The target was a DUF6586 family protein from Gilvimarinus.

Target sequence: MASLTAQVNRRLASARVILTELAAVPERPPFAEQALLEAGLFHLRCGYTHYLRELCAYYGVKYVAAINTEAEARKALELLDKQPAELAELRQLAERPDSWVSQVVAGYRSCWVSDSAVAAPEIVAGAAPNNLIPTQRLDDVVQVQLTRSSLAEWLDEAQTLIMRHRQSSTEC

Starting binder sequence: NNGLYSEEVYQQYVKDALQFYEQYEEAVEEGDTEKADYARADFEDQAEIALAGGPDPELEEILEKLQ

Predicted starting complex, target first:
């Protein structure tokens, strides 16, 4: 059974392999291009989720398999009376719609949305009164451009942040 | 380094693998076979990840020794 550190590393490396395959062929049919981009995004999203679990385990959470989001990580750590700076940074990023964290999540979610542009408004119309639903369709607002350059940028940001977090934790 | 990773990332992955190997050696010295088995698996996984970015003689020597 691989440790969470190794699992994070494997997923980030797998996303890097996808980017290398994309770079090897300058132009692909759009369907094939999208398939590879989504595979890279999947690996990156998985790596991010495993990193949330790694962070929780480092601070003493025993059962991390249920942790998939920053909110779940925060809740688990609050039960241990801990508020690590690493998670605070990730939560800050997740609150900004233009951050790499938010864009990775939005890109991943778009893989699950039907081609109907209005599928999400029925859910939102049942949840909130007026200020979010009638202004604009949420799918249209949060759509992210998944490209070779954006995927590479998101992966570089994730790699840099995780290496920095691990370095500061080790030094403590 | 074949360019799959930046040099900084590549060196970190090699370091990660060697740290797992140190955990393996410590567990063997303590006689803790379960801990040694987990650390060996972690080493092998991380060494594979690192070597995808290029050869490293120390990792390769350890892998041969463990076979």
């Amino acid at each position: 059974m691989a440790s969470l550190t190794a699992q994070v590393n494997r997923r980030l490396a797998s996303a890097r392999v996808i980017l290398t395959e994309l770079a090897a062929v300058p132009e692909r049919p759009p369907f094939a291009e999208q398939a590879l981009l989504e595979a890279g995004l999947f690996h990156l999203r998985c790596g991010y989720t495993h990193y949330l679990r790694e962070l929780c385990a480092y601070y003493g959470v025993k059962y991390v398999a249920a942790i998939n989001t920053e909110a779940e990580a925060r809740k688990a750590l609050e039960l241990l009376d801990k508020q690590p700076a690493e998670l605070a940074e990730l939560r800050q990023l997740a609150e900004r719609p233009d951050s790499w964290v938010s864009q990775v999540v939005a890109g991943y979610r778009s893989c699950w949305v039907s081609d109907s542009a209005v599928a999400a408004p029925e859910i939102v119309a049942g949840a909130a009164p007026n200020n979010l639903i009638p202004t604009q369709r949420l799918d249209d607002v949060v759509q992210v451009q998944l490209t070779r350059s954006s995927l590479a940028e998101w992966l570089d940001e994730a790699q840099t942040l995780i290496m920095r977090h691990r370095q500061s934790s080790t030094e403590c | 380094n074949n360019g799959l990773y930046s040099e900084e990332v590549y060196q970190q992955y090699v370091k990660d693998a060697l740290q797992f190997y140190e955990q393996y050696e410590e567990a063997v010295e303590e006689g803790d076979t379960e801990k040694a088995d987990y650390a060996r698996a972690d080493f092998e996984d991380q060494a594979e990840i690192a070597l995808a970015g290029g050869p490293d003689p120390e990792l390769e020597e350890i892998l041969e020794k463990l076979q």

All structures and outcomes described here were computed predictions, and no binding was measured.

In terms of predicted binding, N2T+Q46D was a large step backward from the starting design. Binder N2, in a loop, had no stable target contact, whereas Q46 in helix 2 lay against target N9 and hydrogen-bonded to it. The variant could not be placed reliably, possibly because the shorter, charged aspartate could not reproduce that bond.

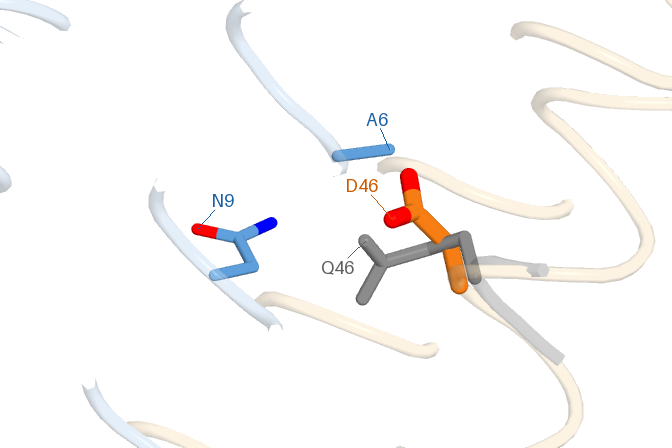
Q46D near target A6 and N9, with the variant overlaid on the earlier pose (old side chain gray, new orange, target residues blue). The close-ups each come from a single predicted structure, whose polar contacts are dashed; the text counts only contacts that most of the models share.

For L4W+Q46H, predicted binding was much lower than for the starting design. Binder loop residue L4 had rested against target R16 and V17, and Q46 against target N9. No dependable complex emerged, so poor accommodation of either new ring remained only an inference.

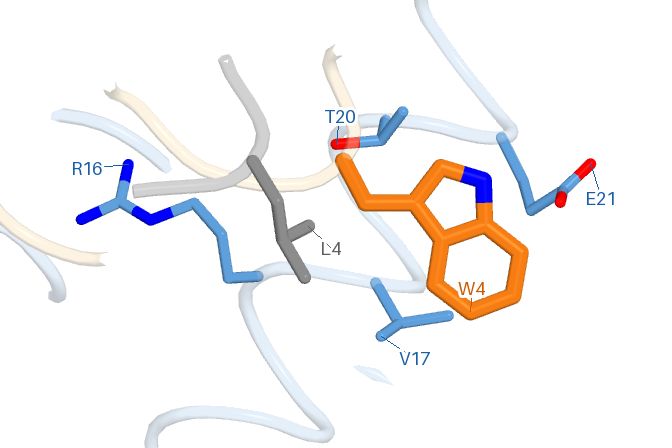
L4W with target R16, V17, T20 and E21.

Relative to the starting design, Y5T+Q12H made a far poorer predicted binder. Threonine lost the contact between binder loop residue Y5 and target A13, while H12 in helix 1 still touched target M163. Nearby, binder L4 left target R16 and V17 for M163, binder E8 lost M163, and binder S6 and V9 engaged R16. The tyrosine may have held the loop in position, although its effect was not isolated.

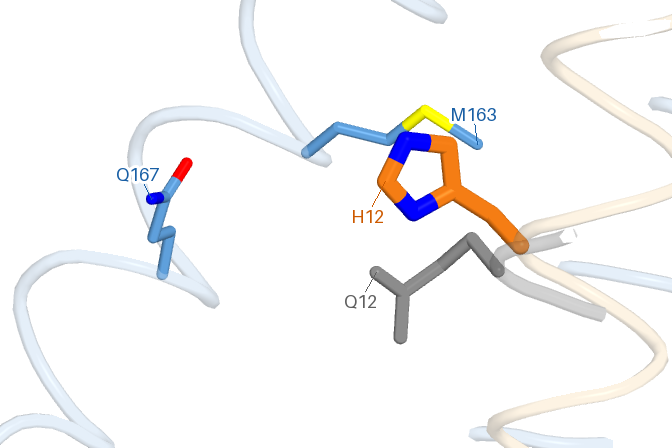
Q12H with target M163 and Q167.

Variant D42Q+Q46T was predicted to be strongly affinity-lowering. In binder helix 2, D42 had contacted target A2 and S3, hydrogen-bonding to the S3 backbone, and Q46 had bonded to target N9. The variant's placement was uncertain, but changing the reach of both side chains plausibly disrupted these bonds.

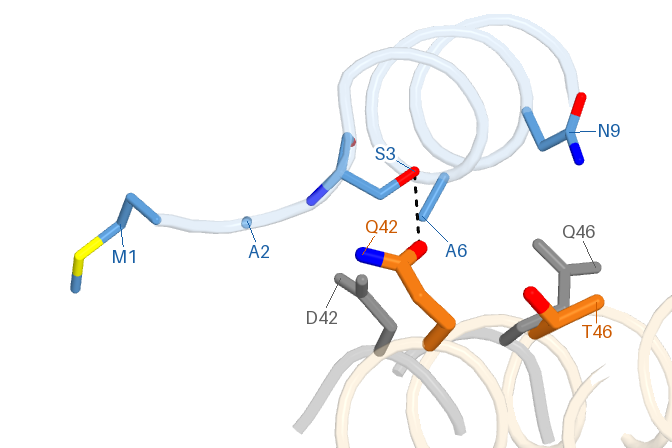
D42Q+Q46T with target M1, A2, S3, A6 and N9.

In the D16Y+D42G variant, the modelled interaction was greatly weakened, and no reliable binding mode was found. Binder D16 in helix 1 had hydrogen-bonded to target N9. Tyrosine may have been too bulky there, while glycine removed the side chain that met target A2 and S3 and may have destabilized helix 2. The starting design remained the best so far.

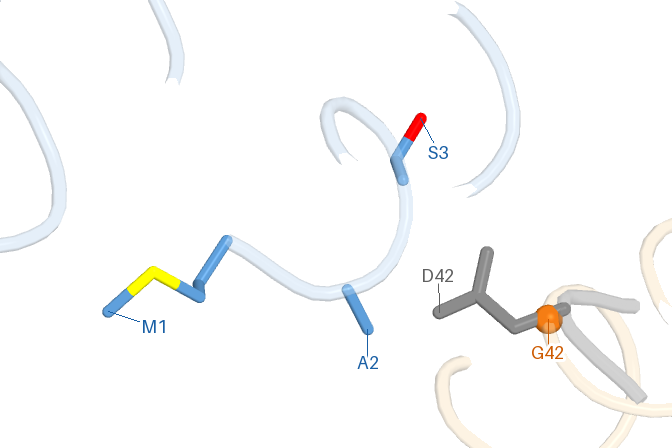
D42G with target M1, A2 and S3.

Next to the starting design, the E8D+F20M variant was predicted to bind better. Both helix 1 positions nevertheless lost contact: D8 only grazed target M163, which E8 had lain against, and M20 touched target T5 where F20 had covered S3, T5 and A6. Elsewhere, binder D42 gained a hydrogen bond to target S3, and binder D45 reached target A2. The flexible methionine may have let helix 2 settle against the target's N terminus, but neither substitution was tested alone. Both were carried forward.

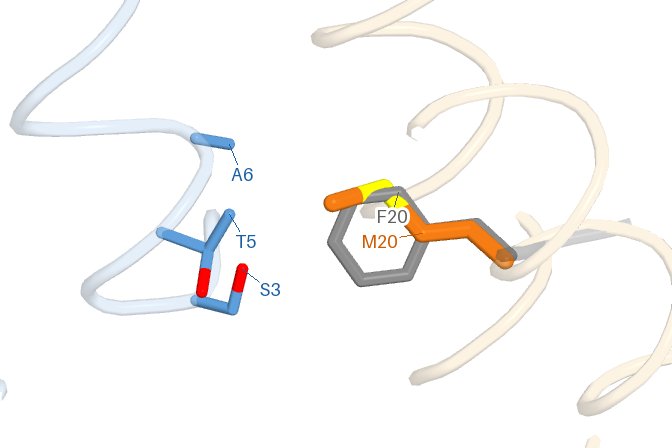
F20M with target S3, T5 and A6.

In terms of predicted binding, D8K+A41E+D45E was an improvement over the best design so far. Binder K8 restored close contact with target M163, probably through its long aliphatic stem. In helix 2, A41 had only brushed target M1, whereas E41 hydrogen-bonded to its backbone. Binder E45 kept the contact with target A2 and also lay along target R10, forming a salt bridge like the one D45 had made in the starting design. Added reach seemed useful at each position, though the contributions could not be separated. All three substitutions were retained.

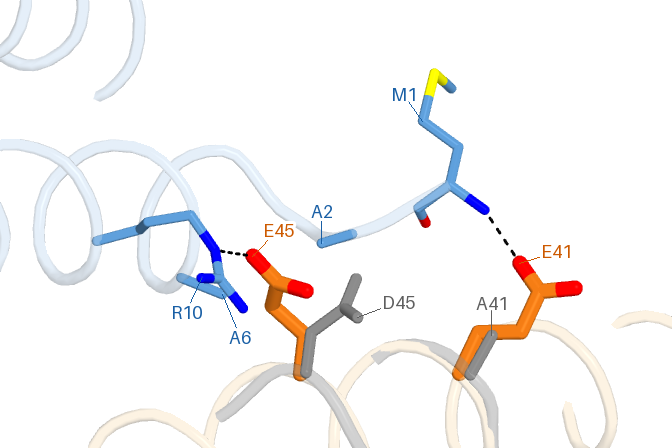
A41E+D45E with target M1, A2, A6 and R10.

For Y13M+Y38H, computed binding was much lower than for the new best design. In binder helix 1, M13 still touched target N9 but lacked the hydroxyl for the hydrogen bond to target Q159. In helix 2, Y38 had by now shifted from target M1 to S3, and histidine kept no stable contact. Either loss could have contributed.

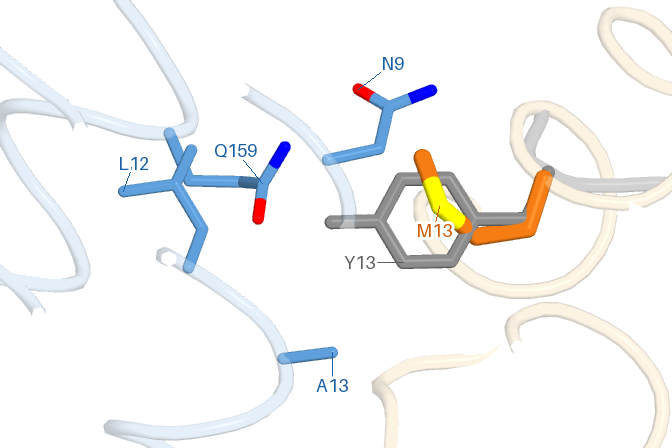
Y13M with target N9, L12, A13 and Q159.

Relative to the best design so far, E45D+E48Y+I49R made a far poorer predicted binder, with no trustworthy placement. In binder helix 2, E45 and E48 had formed salt bridges with target R10, and I49 had rested against target N9 and R10. Shortening one acid, removing the other and adding a positive charge probably made this surface less suited to the target arginine.

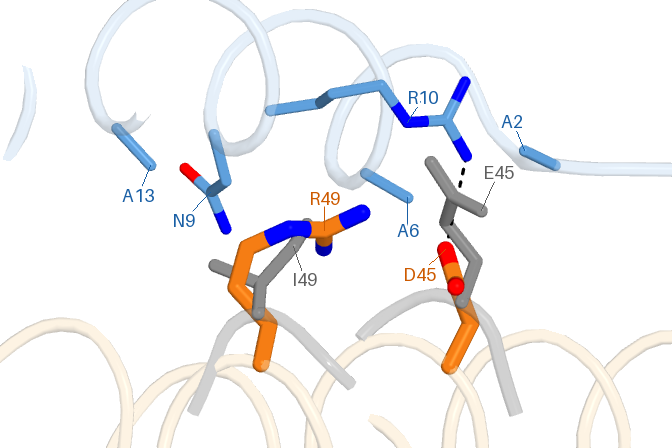
E45D+I49R with target A2, A6, N9, R10 and A13.

Variant L4F+Q46N was predicted to lower affinity sharply. Binder F4 kept the loop's contacts with target R16 and V17. Binder N46 still hydrogen-bonded to target N9 but leaned on A6 instead of N9. Binder D16 gained a salt bridge to target R166, while binder E45 lost target A2. These modest changes did not readily explain so large a decline.

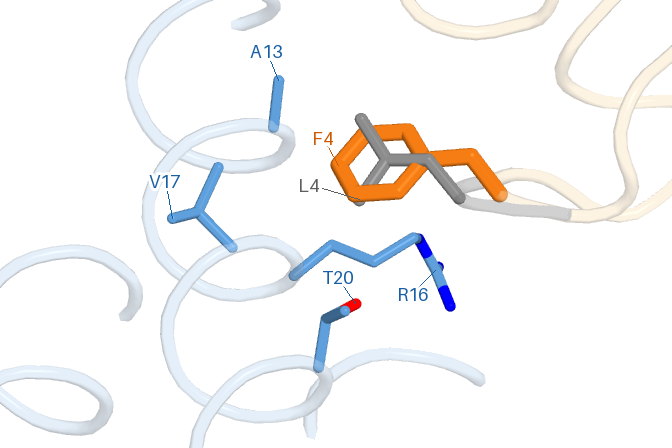
L4F with target A13, R16, V17 and T20.

In the V9F+Y38H+E41Y variant, the predicted interaction was severely weakened, and the binder's position was unresolved. Binder V9 in helix 1 had touched target Q159, while Y38 had touched target S3 and E41 had bonded to the target M1 backbone. Crowding by phenylalanine and loss of the helix 2 contacts were both plausible causes.

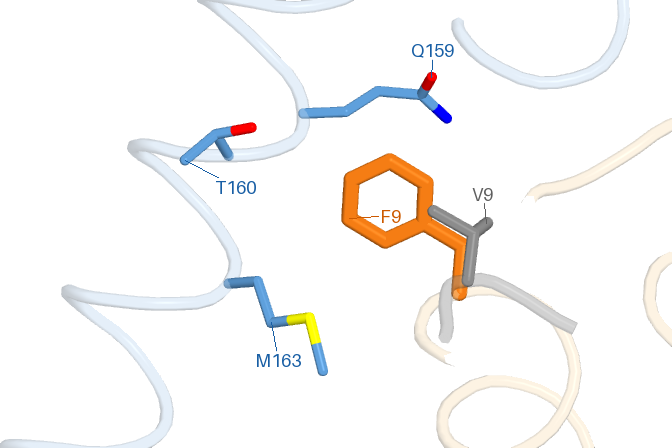
V9F with target Q159, T160 and M163.

Next to the best design so far, the K8F+Y38V variant was expected to bind far worse. Binder F8 maintained contact with target M163, but V38 no longer reached target S3. This suggested a role for the large tyrosine, without excluding a cost from replacing the lysine.

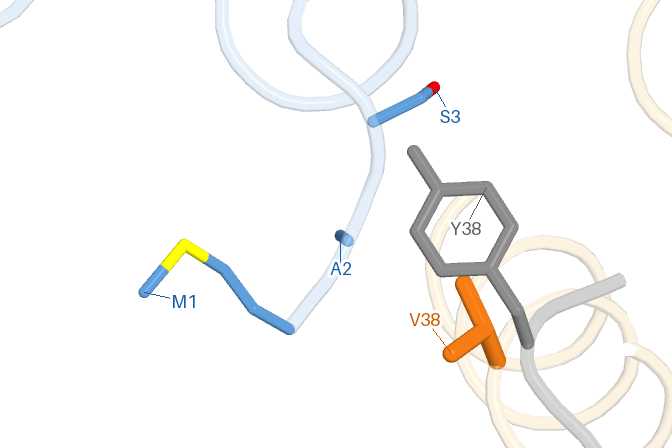
Y38V with target M1, A2 and S3.

In terms of modelled binding, L4S+Y38T was a large step backward, and it yielded no reliable complex. Small polar side chains replaced both binder L4, which had covered target R16 and V17, and binder Y38, which had met target S3. The likely cost was a loss of buried surface at both sites.

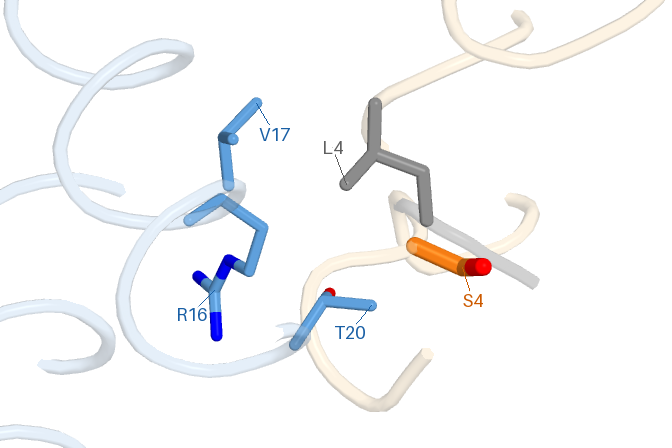
L4S near target R16, V17 and T20, with the variant overlaid on the earlier pose.

For Y5F+I49Y, predicted binding was much lower, and the bound arrangement was uncertain. Binder position 5, beside target A13, lost only a hydroxyl, whereas position 49 gained a large ring where isoleucine had fitted against target N9 and R10. Crowding there seemed plausible, but the hydroxyl could also have mattered.

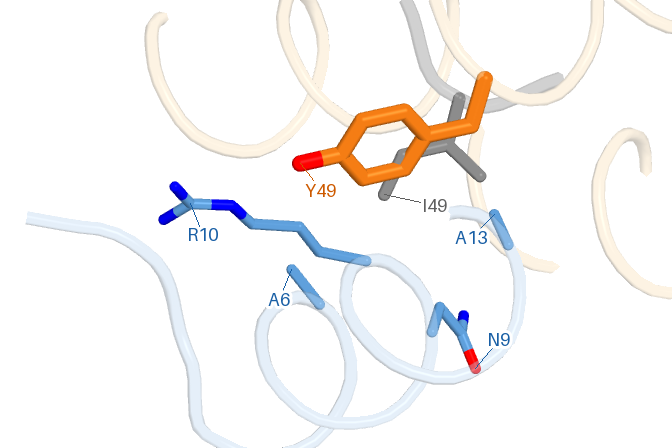
I49Y with target A6, N9, R10 and A13.

Relative to the best design so far, K8L+Y38I made a much poorer predicted binder. Binder L8 still touched target M163, but I38 lost target S3, and the salt bridge from binder E48 to target R10 disappeared. As with K8F+Y38V, a hydrophobic residue at position 8 did not sustain the interface when paired with a β-branched one at 38.

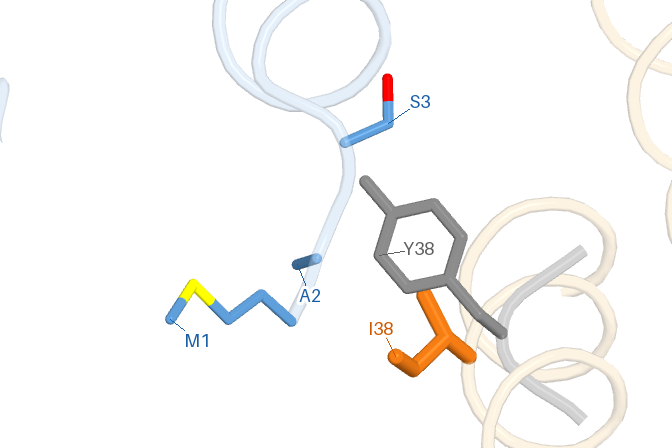
Y38I with target M1, A2 and S3.

Variant Y5M+E48V was computed to be strongly affinity-lowering and could not be positioned with confidence. It removed both the binder ring that lay against target A13 and an acid that paired with target R10. Either loss, or valine's low helix propensity, could have been responsible.

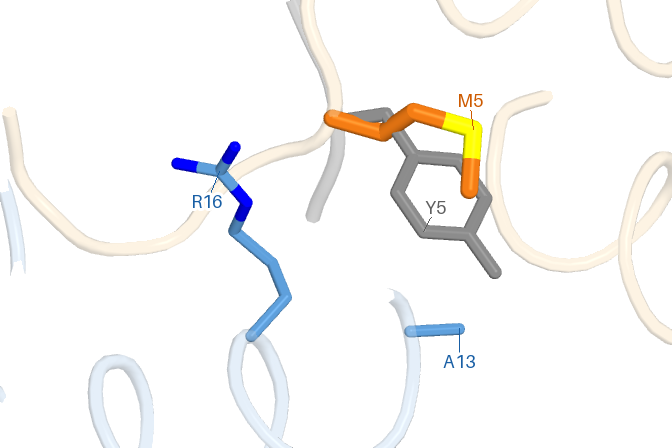
Y5M with target A13 and R16.

The best design overall carried E8K+F20M+A41E+D45E relative to the start and was predicted to bind far better, with a confidently modelled interface.

Final binder sequence: NNGLYSEKVYQQYVKDALQMYEQYEEAVEEGDTEKADYAREDFEEQAEIALAGGPDPELEEILEKLQ

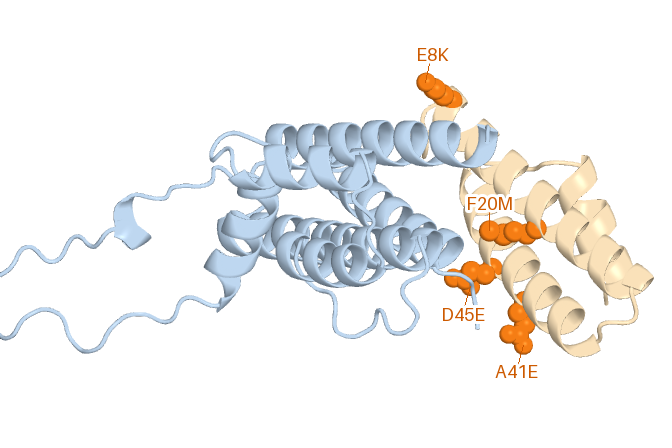
The final complex, with the target pale blue, the binder pale orange and the side chains that differ from the start as orange spheres.

The predictions favored a binder that surrounded target N9 with polar partners and met target R10 with long acidic side chains. Binder D16 and Q46 hydrogen-bonded to N9, while Y13 lay against it and bonded to target Q159. Binder E45 and E48 paired with R10, with aliphatic I49 alongside. At the target's N terminus, the favored binder residues were E41 and D42 as hydrogen-bond acceptors, a tyrosine at 38 reaching S3, and a flexible methionine at 20 over T5 and A6. Elsewhere, binder L4 covered target R16 and V17, aromatic Y5 covered target A13, compact V9 met target Q159, and the long K8 and Q12 side chains lay against target M163.

The predictions disfavored designs that replaced binder Q46, D42, Y5, Y13 or Y38, changed L4 to a ring or a small polar residue, removed negative charge near target R10, or added bulk at binder positions 9, 16 or 49. Because substitutions were always made in combination, these preferences for individual positions remained inferences.